Client: What is the target?

Consultant: A STAS domain-containing protein from Hymenobacter, possibly just one domain of it. The site spans helical surface and an adjoining loop.

Client: Here is the target sequence: MLPESYLLLLTPGPPKDPESALDFSLGCAYRSGKPAVWVDCELVNALSTESTRALWSYHRKLQEEHKQLVVVHASDELKQNLLHWQTGPNLCFAPTLIDAAWHSGLRLVA

And the starting nanobody: EVQLVESGGGLVQAGGSLRLSCVASGIDISLDFMAWYRQPPGNERDWVATIEDDDKYYADSVKGRFTVSRDNAKNTLYLQMNSLEPEDTATYYCWDPENQIWGQGTLVTVSS

The two are predicted to dock like this:
Amino acid sequence: MLPESYLLLLTPGPPKDPESALDFSLGCAYRSGKPAVWVDCELVNALSTESTRALWSYHRKLQEEHKQLVVVHASDELKQNLLHWQTGPNLCFAPTLIDAAWHSGLRLVA
Amino acid sequence: EVQLVESGGGLVQAGGSLRLSCVASGIDISLDFMAWYRQPPGNERDWVATIEDDDKYYADSVKGRFTVSRDNAKNTLYLQMNSLEPEDTATYYCWDPENQIWGQGTLVTVSS
Repeated sequence: MLPESYLLLLTPGPPKDPESALDFSLGCAYRSGKPAVWVDCELVNALSTESTRALWSYHRKLQEEHKQLVVVHASDELKQNLLHWQTGPNLCFAPTLIDAAWHSGLRLVA
Repeated sequence: EVQLVESGGGLVQAGGSLRLSCVASGIDISLDFMAWYRQPPGNERDWVATIEDDDKYYADSVKGRFTVSRDNAKNTLYLQMNSLEPEDTATYYCWDPENQIWGQGTLVTVSS
């Protein structure tokens, strides 16, 4: 049986409402109980301070439960920014969703 | 306005212990998470530990040997370092991520 993942696609700009903010979305992903959370950064090159703090906070929470947060499609600029503000164990970066599946123990091909 | 002052560093033999302190002023450390970093000689700063509420997180290289804690009444963050190794030699900093403020650092030298 393959583990499930919770996919969050980030969009540029400020959230339209509080429920669109990254900390809220990560909270939903965390409470879903899924073994992996994938944060897809294809559409963004930067995160706000608030979003960066939220991402690290939920990465720490997930790690304590032996679950994964995988940052997918991050530009080099975004990776450097996230690592500069490290406050938890090393983040897992994957260049594609297929690579994220390998990190999360998912099998995409029978 | 916001100041973080580390202390407790020094020279210690391998296998020894030290406790570092970080006294904060201008902020209330109980309201957010706080972190310890270290900068080995000639290298970039590395994350060591984070405390968030009652949750504690550690870099793999120090897990099981270091313990982060805080005393909210004294507005002070602590790092208890046990079983020190020469590779732990570094300047240790406390870090306030929200205000992006570093302390001045305290040097720990571990001799073999």

Consultant: Numbering runs sequentially along each chain, not by an antibody scheme. All structures and binding outcomes here are computed, not measured. Each trial mutates the binder and is compared with the reference, the best design so far.

Client: The first trial is Y57F in CDR2, where Tyr57 lies against the target's Arg60 and Glu64. Does it retain, exceed or fall short of the reference's binding?

Consultant: It is predicted to retain it, so the reference stays. Phe57 keeps both contacts, suggesting the hydroxyl is dispensable.

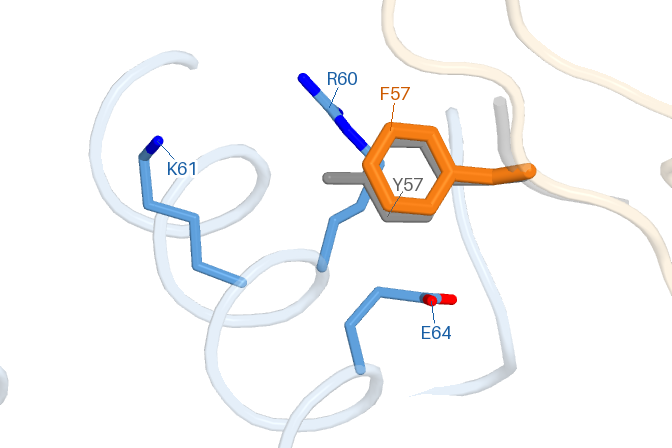
Y57F, with the old side chain gray, the new one orange, and target Arg60, Lys61 and Glu64 blue. Here and below, any dashes link polar atoms that lie close in one sampled model; the text follows the consensus of the predictions, so the two can differ.

Client: Next, F33L in CDR1 with K56T in CDR2. Phe33 rests on target Thr87, and Lys56 grazes target Glu64. Does the variant hold on as well?

Consultant: Yes, and even better in the prediction, so it becomes the reference. Leu33 still meets Thr87, while Thr56 makes no lasting contact. The smaller leucine may fit better, but this trial cannot separate the mutations.

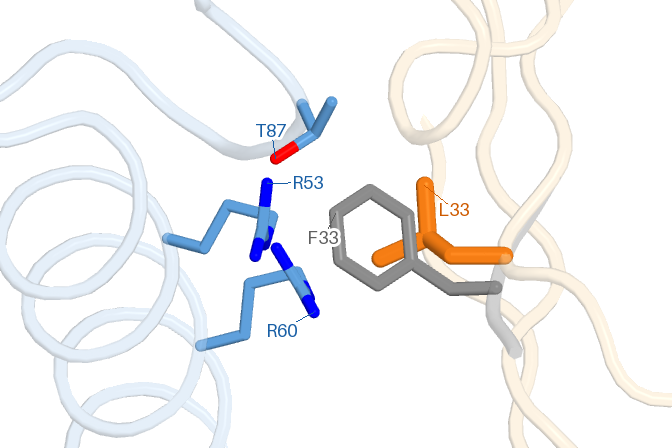
F33L with target Arg53, Arg60 and Thr87.

Client: Y57H changes the ring beside target Arg60 and Glu64. Its effect on binding?

Consultant: Negative, as modelled. His57 keeps Arg60 but loses Glu64. Its smaller, more polar ring probably covers this surface less well.

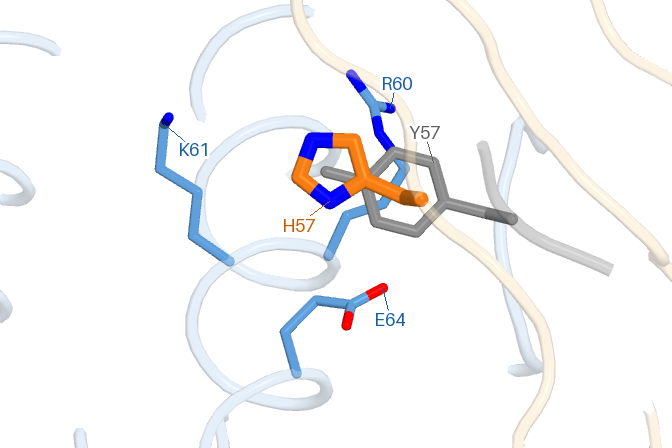
Y57H with target Arg60, Lys61 and Glu64.

Client: Would L33R, replacing the leucine against target Thr87, make the binder better?

Consultant: Probably not; it looks far worse, and no reliable binding pose emerges. A long, positive side chain near the target's Arg53 and Arg60 may be both crowded and repelled.

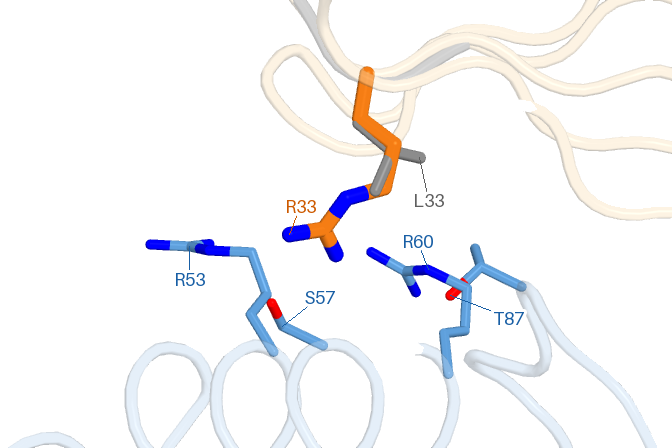
L33R laid onto the earlier design's pose, with target Arg53, Ser57, Arg60 and Thr87.

Client: How does Y57D compare, with an acid replacing the ring against target Arg60 and Glu64?

Consultant: It falls far short in predicted binding, and its placement is uncertain. Aspartate might seem a partner for Arg60, but it removes the broad ring and may repel Glu64.

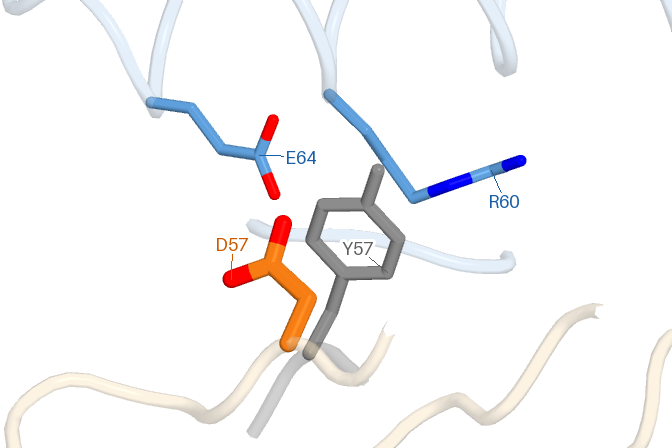
Y57D with target Arg60 and Glu64.

Client: Y57K puts a positive charge by the same target pair. Does it hold on as well?

Consultant: No, it is predicted to hold far less well, again without a dependable pose. With both charges faring badly, this position probably needs an aromatic face more than a charge partner.

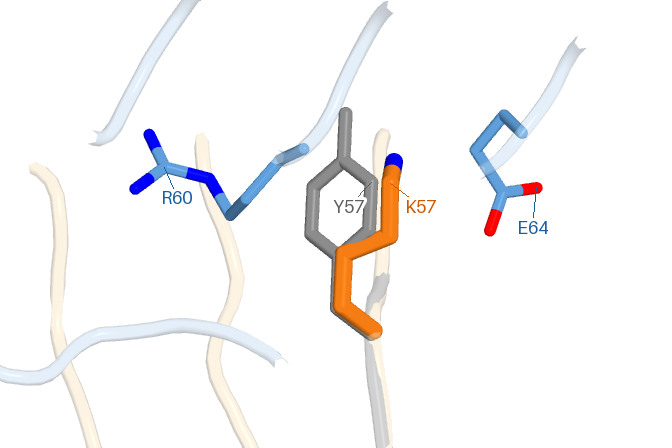
Y57K laid onto the earlier design's pose, with target Arg60 and Glu64.

Client: In CDR3, Glu98 forms a salt bridge with target Arg53. What is the effect of E98W?

Consultant: Neutral, by prediction, so the reference stands. Trp98 lies against the target's Thr49 and Arg53. Either that packing offsets the lost bridge, or the bridge contributes little.

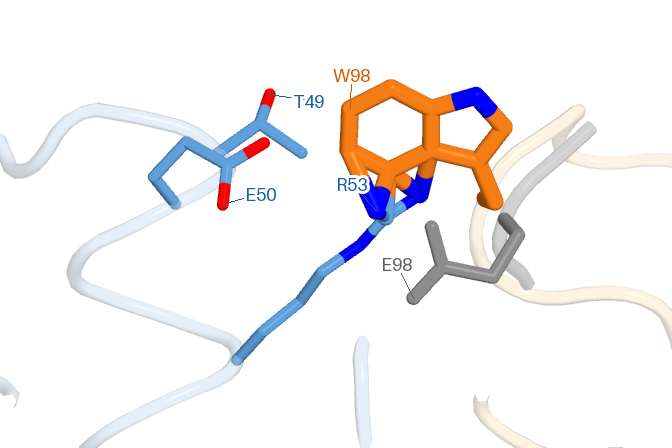
E98W with target Thr49, Glu50 and Arg53.

Client: Thr50 in CDR2 touches target Thr87 and hydrogen-bonds to its backbone. Would T50A be an improvement?

Consultant: Probably not; it looks worse. Ala50 still touches Thr87, but the hydrogen bond is gone. Threonine's hydroxyl likely helps anchor the target's loop.

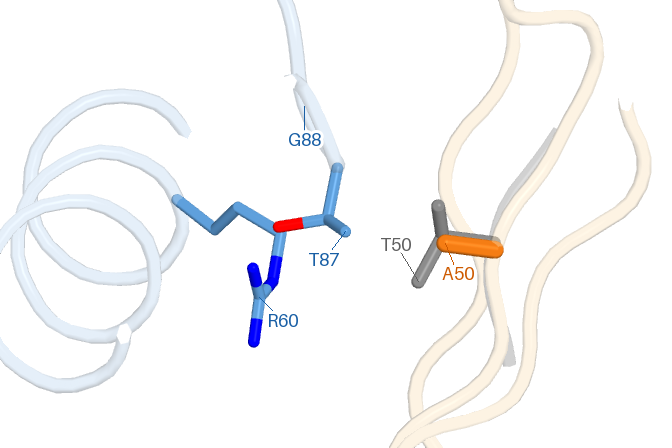
T50A with target Arg60, Thr87 and Gly88.

Client: Gln100 in CDR3 leans on target Trp85. Where does Q100V stand against the reference?

Consultant: It retains the predicted binding and is not adopted. Val100 also reaches Trp85, so this contact apparently does not need glutamine's amide.

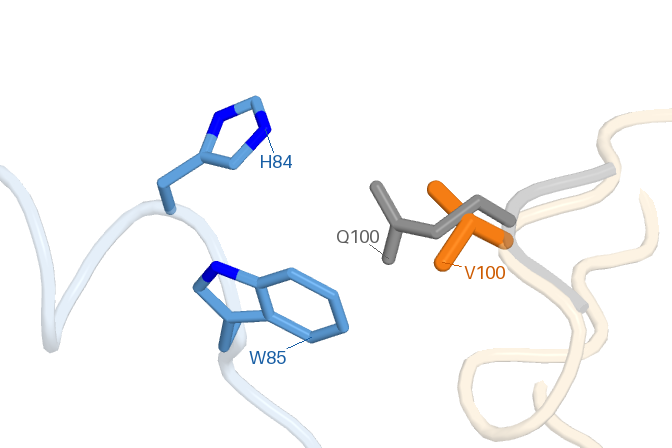
Q100V with target His84 and Trp85.

Client: E98A trims away the acid paired with target Arg53. Does the binder still hold on?

Consultant: Yes, about as well in the model, leaving the reference unchanged. Ala98 has no persistent contact. With alanine and tryptophan both tolerated, this salt bridge seems to add little.

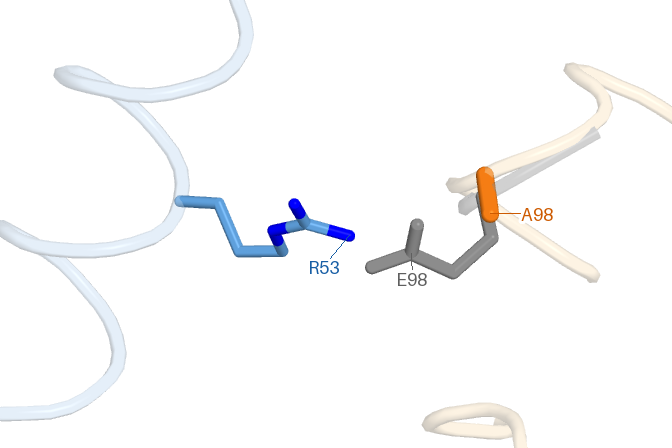
E98A with target Arg53.

Client: Y57W enlarges the ring against target Arg60 and Glu64. Its effect?

Consultant: Positive, in the prediction, and this is the new reference. Trp57 keeps both contacts. The binder's Glu52 gains a salt bridge with target Arg53 and a hydrogen bond to target Ser57, while its Gln100 leaves target Trp85. The broader ring may seat CDR2 better against the helix.

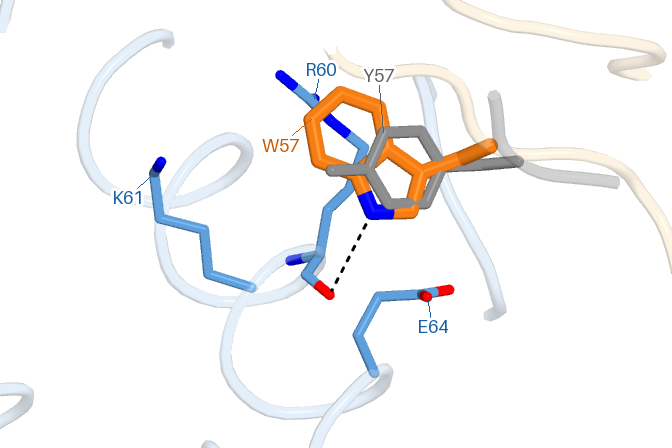
Y57W with target Arg60, Lys61 and Glu64.

Client: Now D55G in CDR2 with P97L in CDR3. Asp55 brushes target Lys61, and Pro97 sits against target Trp85. Would the pair help?

Consultant: Probably not; it looks worse, and the pose moves. Gly55 makes no regular contact, and Leu97 meets target Arg53 instead of Trp85. The binder's Thr50 loses its packing with target Thr87, and its Glu52 loses its bonds to target Arg53 and Ser57. Either mutation could have altered a loop's shape.

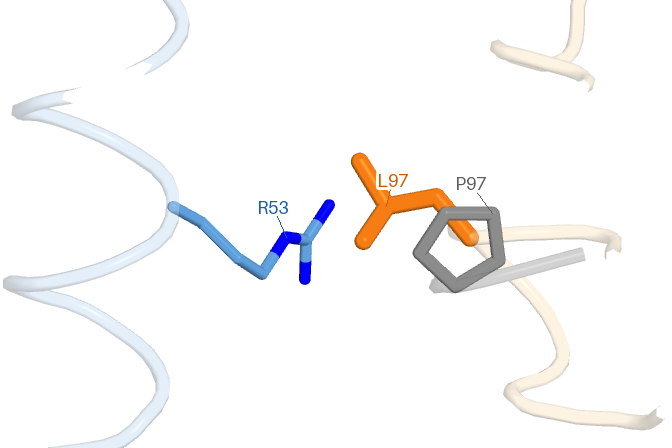
P97L with target Arg53, the old binder laid onto the new pose.

Client: Ala35 in CDR1 only skims target Thr87. Does A35L match the reference?

Consultant: It is predicted to fall far short. Leu35 presses against Thr87, but the binder's Thr50 loses its packing there, and its Glu52 loses its bonds to target Arg53 and Ser57. Binder Asp55 also approaches the like-charged target Glu64. The added bulk probably wedges the surfaces out of alignment.

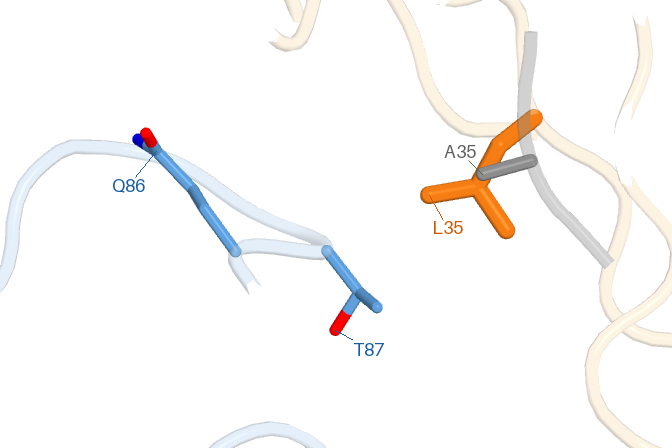
A35L with target Gln86 and Thr87.

Client: Leu33 now touches target Arg53 and Thr87. With L33F restoring the original residue, is the hold as good?

Consultant: No, the computed hold is much weaker. Phe33 keeps both contacts, but the binder's Glu52 loses its hydrogen bond to target Ser57, perhaps crowded by the ring. This isolates position 33 and favors leucine, at least alongside Trp57.

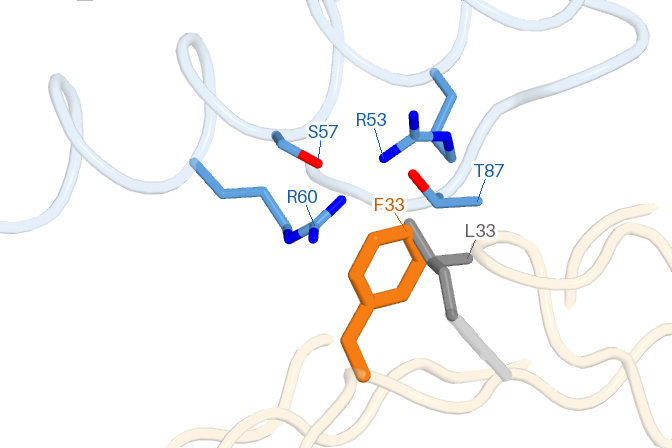
L33F with target Arg53, Ser57, Arg60 and Thr87.

Client: Asp28 in CDR1 has no consistent contact with the target. What is the effect of D28G?

Consultant: Positive, as predicted, and it becomes the reference. Gly28 makes no contact either, but the binder's Pro97 now reaches target Thr87 as its Leu33 leaves it. The contacts do not explain the gain, though glycine may let CDR1 settle differently.

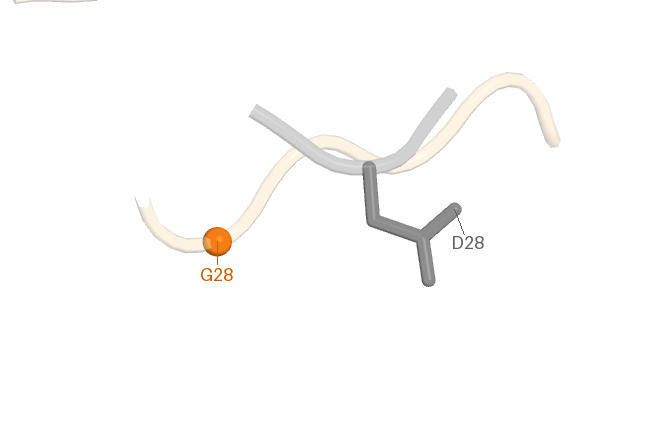
D28G, with the old binder laid onto the new pose and no target residue close enough to draw.

Client: Pro97 now nestles against target Trp85 and Thr87. Would P97Q make the binder better?

Consultant: Probably not; it looks far worse, with no trustworthy pose. Proline offers a compact nonpolar ring and restrains the CDR3 backbone, and flexible, polar glutamine likely gives up both advantages.

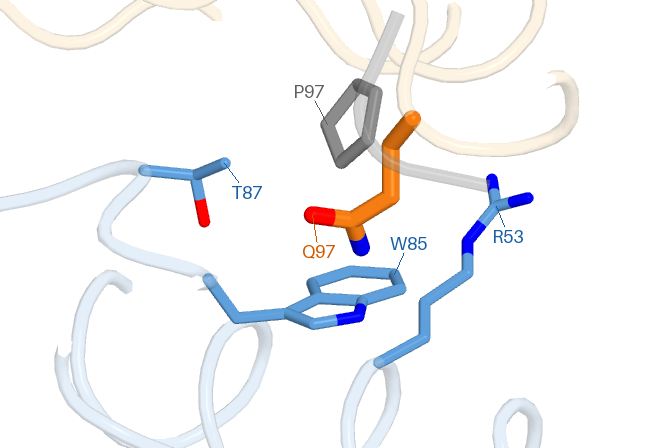
P97Q laid onto the earlier design's pose, with target Arg53, Trp85 and Thr87.

Client: Asp32 in CDR1 makes glancing contact with target Arg53. How does D32F compare?

Consultant: It falls short in the prediction. Phe32 finds no stable partner, the binder's Leu33 loses target Trp85, and its Glu52 loses both packing and salt bridge with Arg53. The aspartate may help position that arginine or shape CDR1.

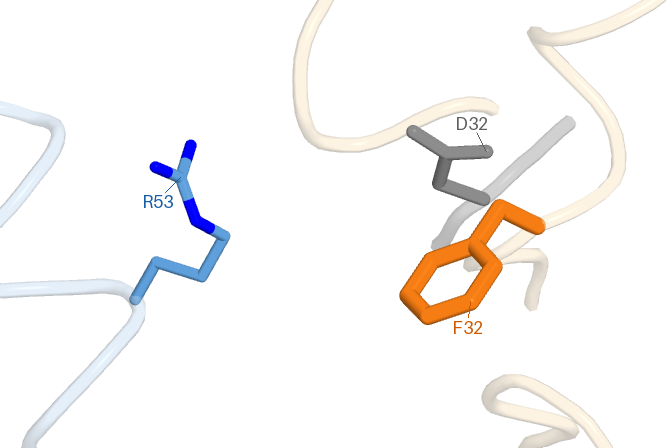
D32F with target Arg53.

Client: Take L33E with D55E. Leu33 lies against target Arg53 and Trp85, and Asp55 is just within reach of target Lys61. Does this variant hold on as well?

Consultant: No, far less well by prediction. Glu33 forms salt bridges with target Arg53 and Arg60, but Glu55 sits against the like-charged target Glu64. The binder's Glu52 loses Arg53 and its Pro97 loses Trp85, although its Trp57 gains target Pro89 and its Gln100 gains target Thr49. Competition for Arg53, lost nonpolar packing and repulsion could each contribute, so neither mutation alone takes the blame.

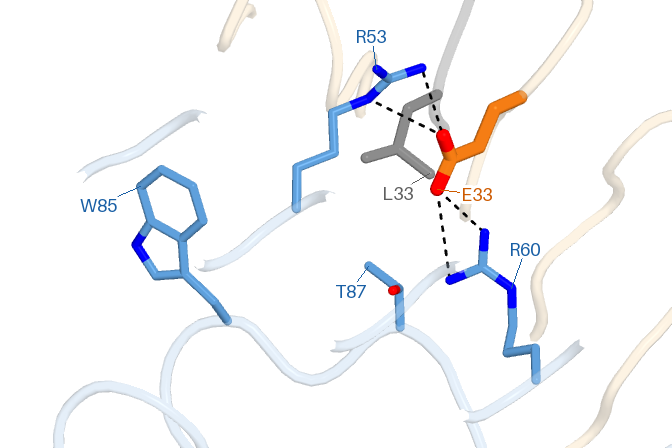
L33E with target Arg53, Arg60, Trp85 and Thr87.

Client: Which design is best overall?

Consultant: The one carrying D28G, F33L, K56T and Y57W. It is predicted to bind far better than the start, with moderate confidence in the modelled interface.

Its sequence is: EVQLVESGGGLVQAGGSLRLSCVASGIGISLDLMAWYRQPPGNERDWVATIEDDDTWYADSVKGRFTVSRDNAKNTLYLQMNSLEPEDTATYYCWDPENQIWGQGTLVTVSS

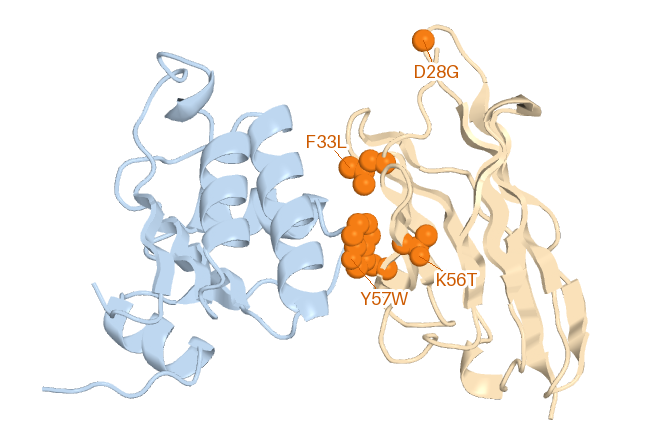
The final complex, with the target pale blue, the binder pale orange and side chains differing from the start as orange spheres.

Client: So what does this target want from a binder?

Consultant: Along the helix, the predictions favor a large aromatic at binder position 57, ideally tryptophan, across target Arg60 and Glu64. The binder's Glu52 pairs with target Arg53 and Arg60 and hydrogen-bonds to target Ser57. It is never mutated, but several weaker variants disturb those bonds.

Around the target's Trp85 and Thr87, they favor compact binder residues: leucine at 33, alanine at 35, proline at 97, and threonine at 50 for its hydrogen bond. The framework's Tyr37 bonds to the backbone of target Gln86, and its Trp47 covers target Gln86 through Pro89, though neither is tested. In CDR1, Gly28 and Asp32 are preferred, while binder positions 98 and 100 look tolerant.

The predictions argue against histidine or a charge at binder position 57, arginine or phenylalanine at 33, bulk at 32 or 35, and glutamine at 97. An added contact is a poor trade when it unsettles the rest of the interface.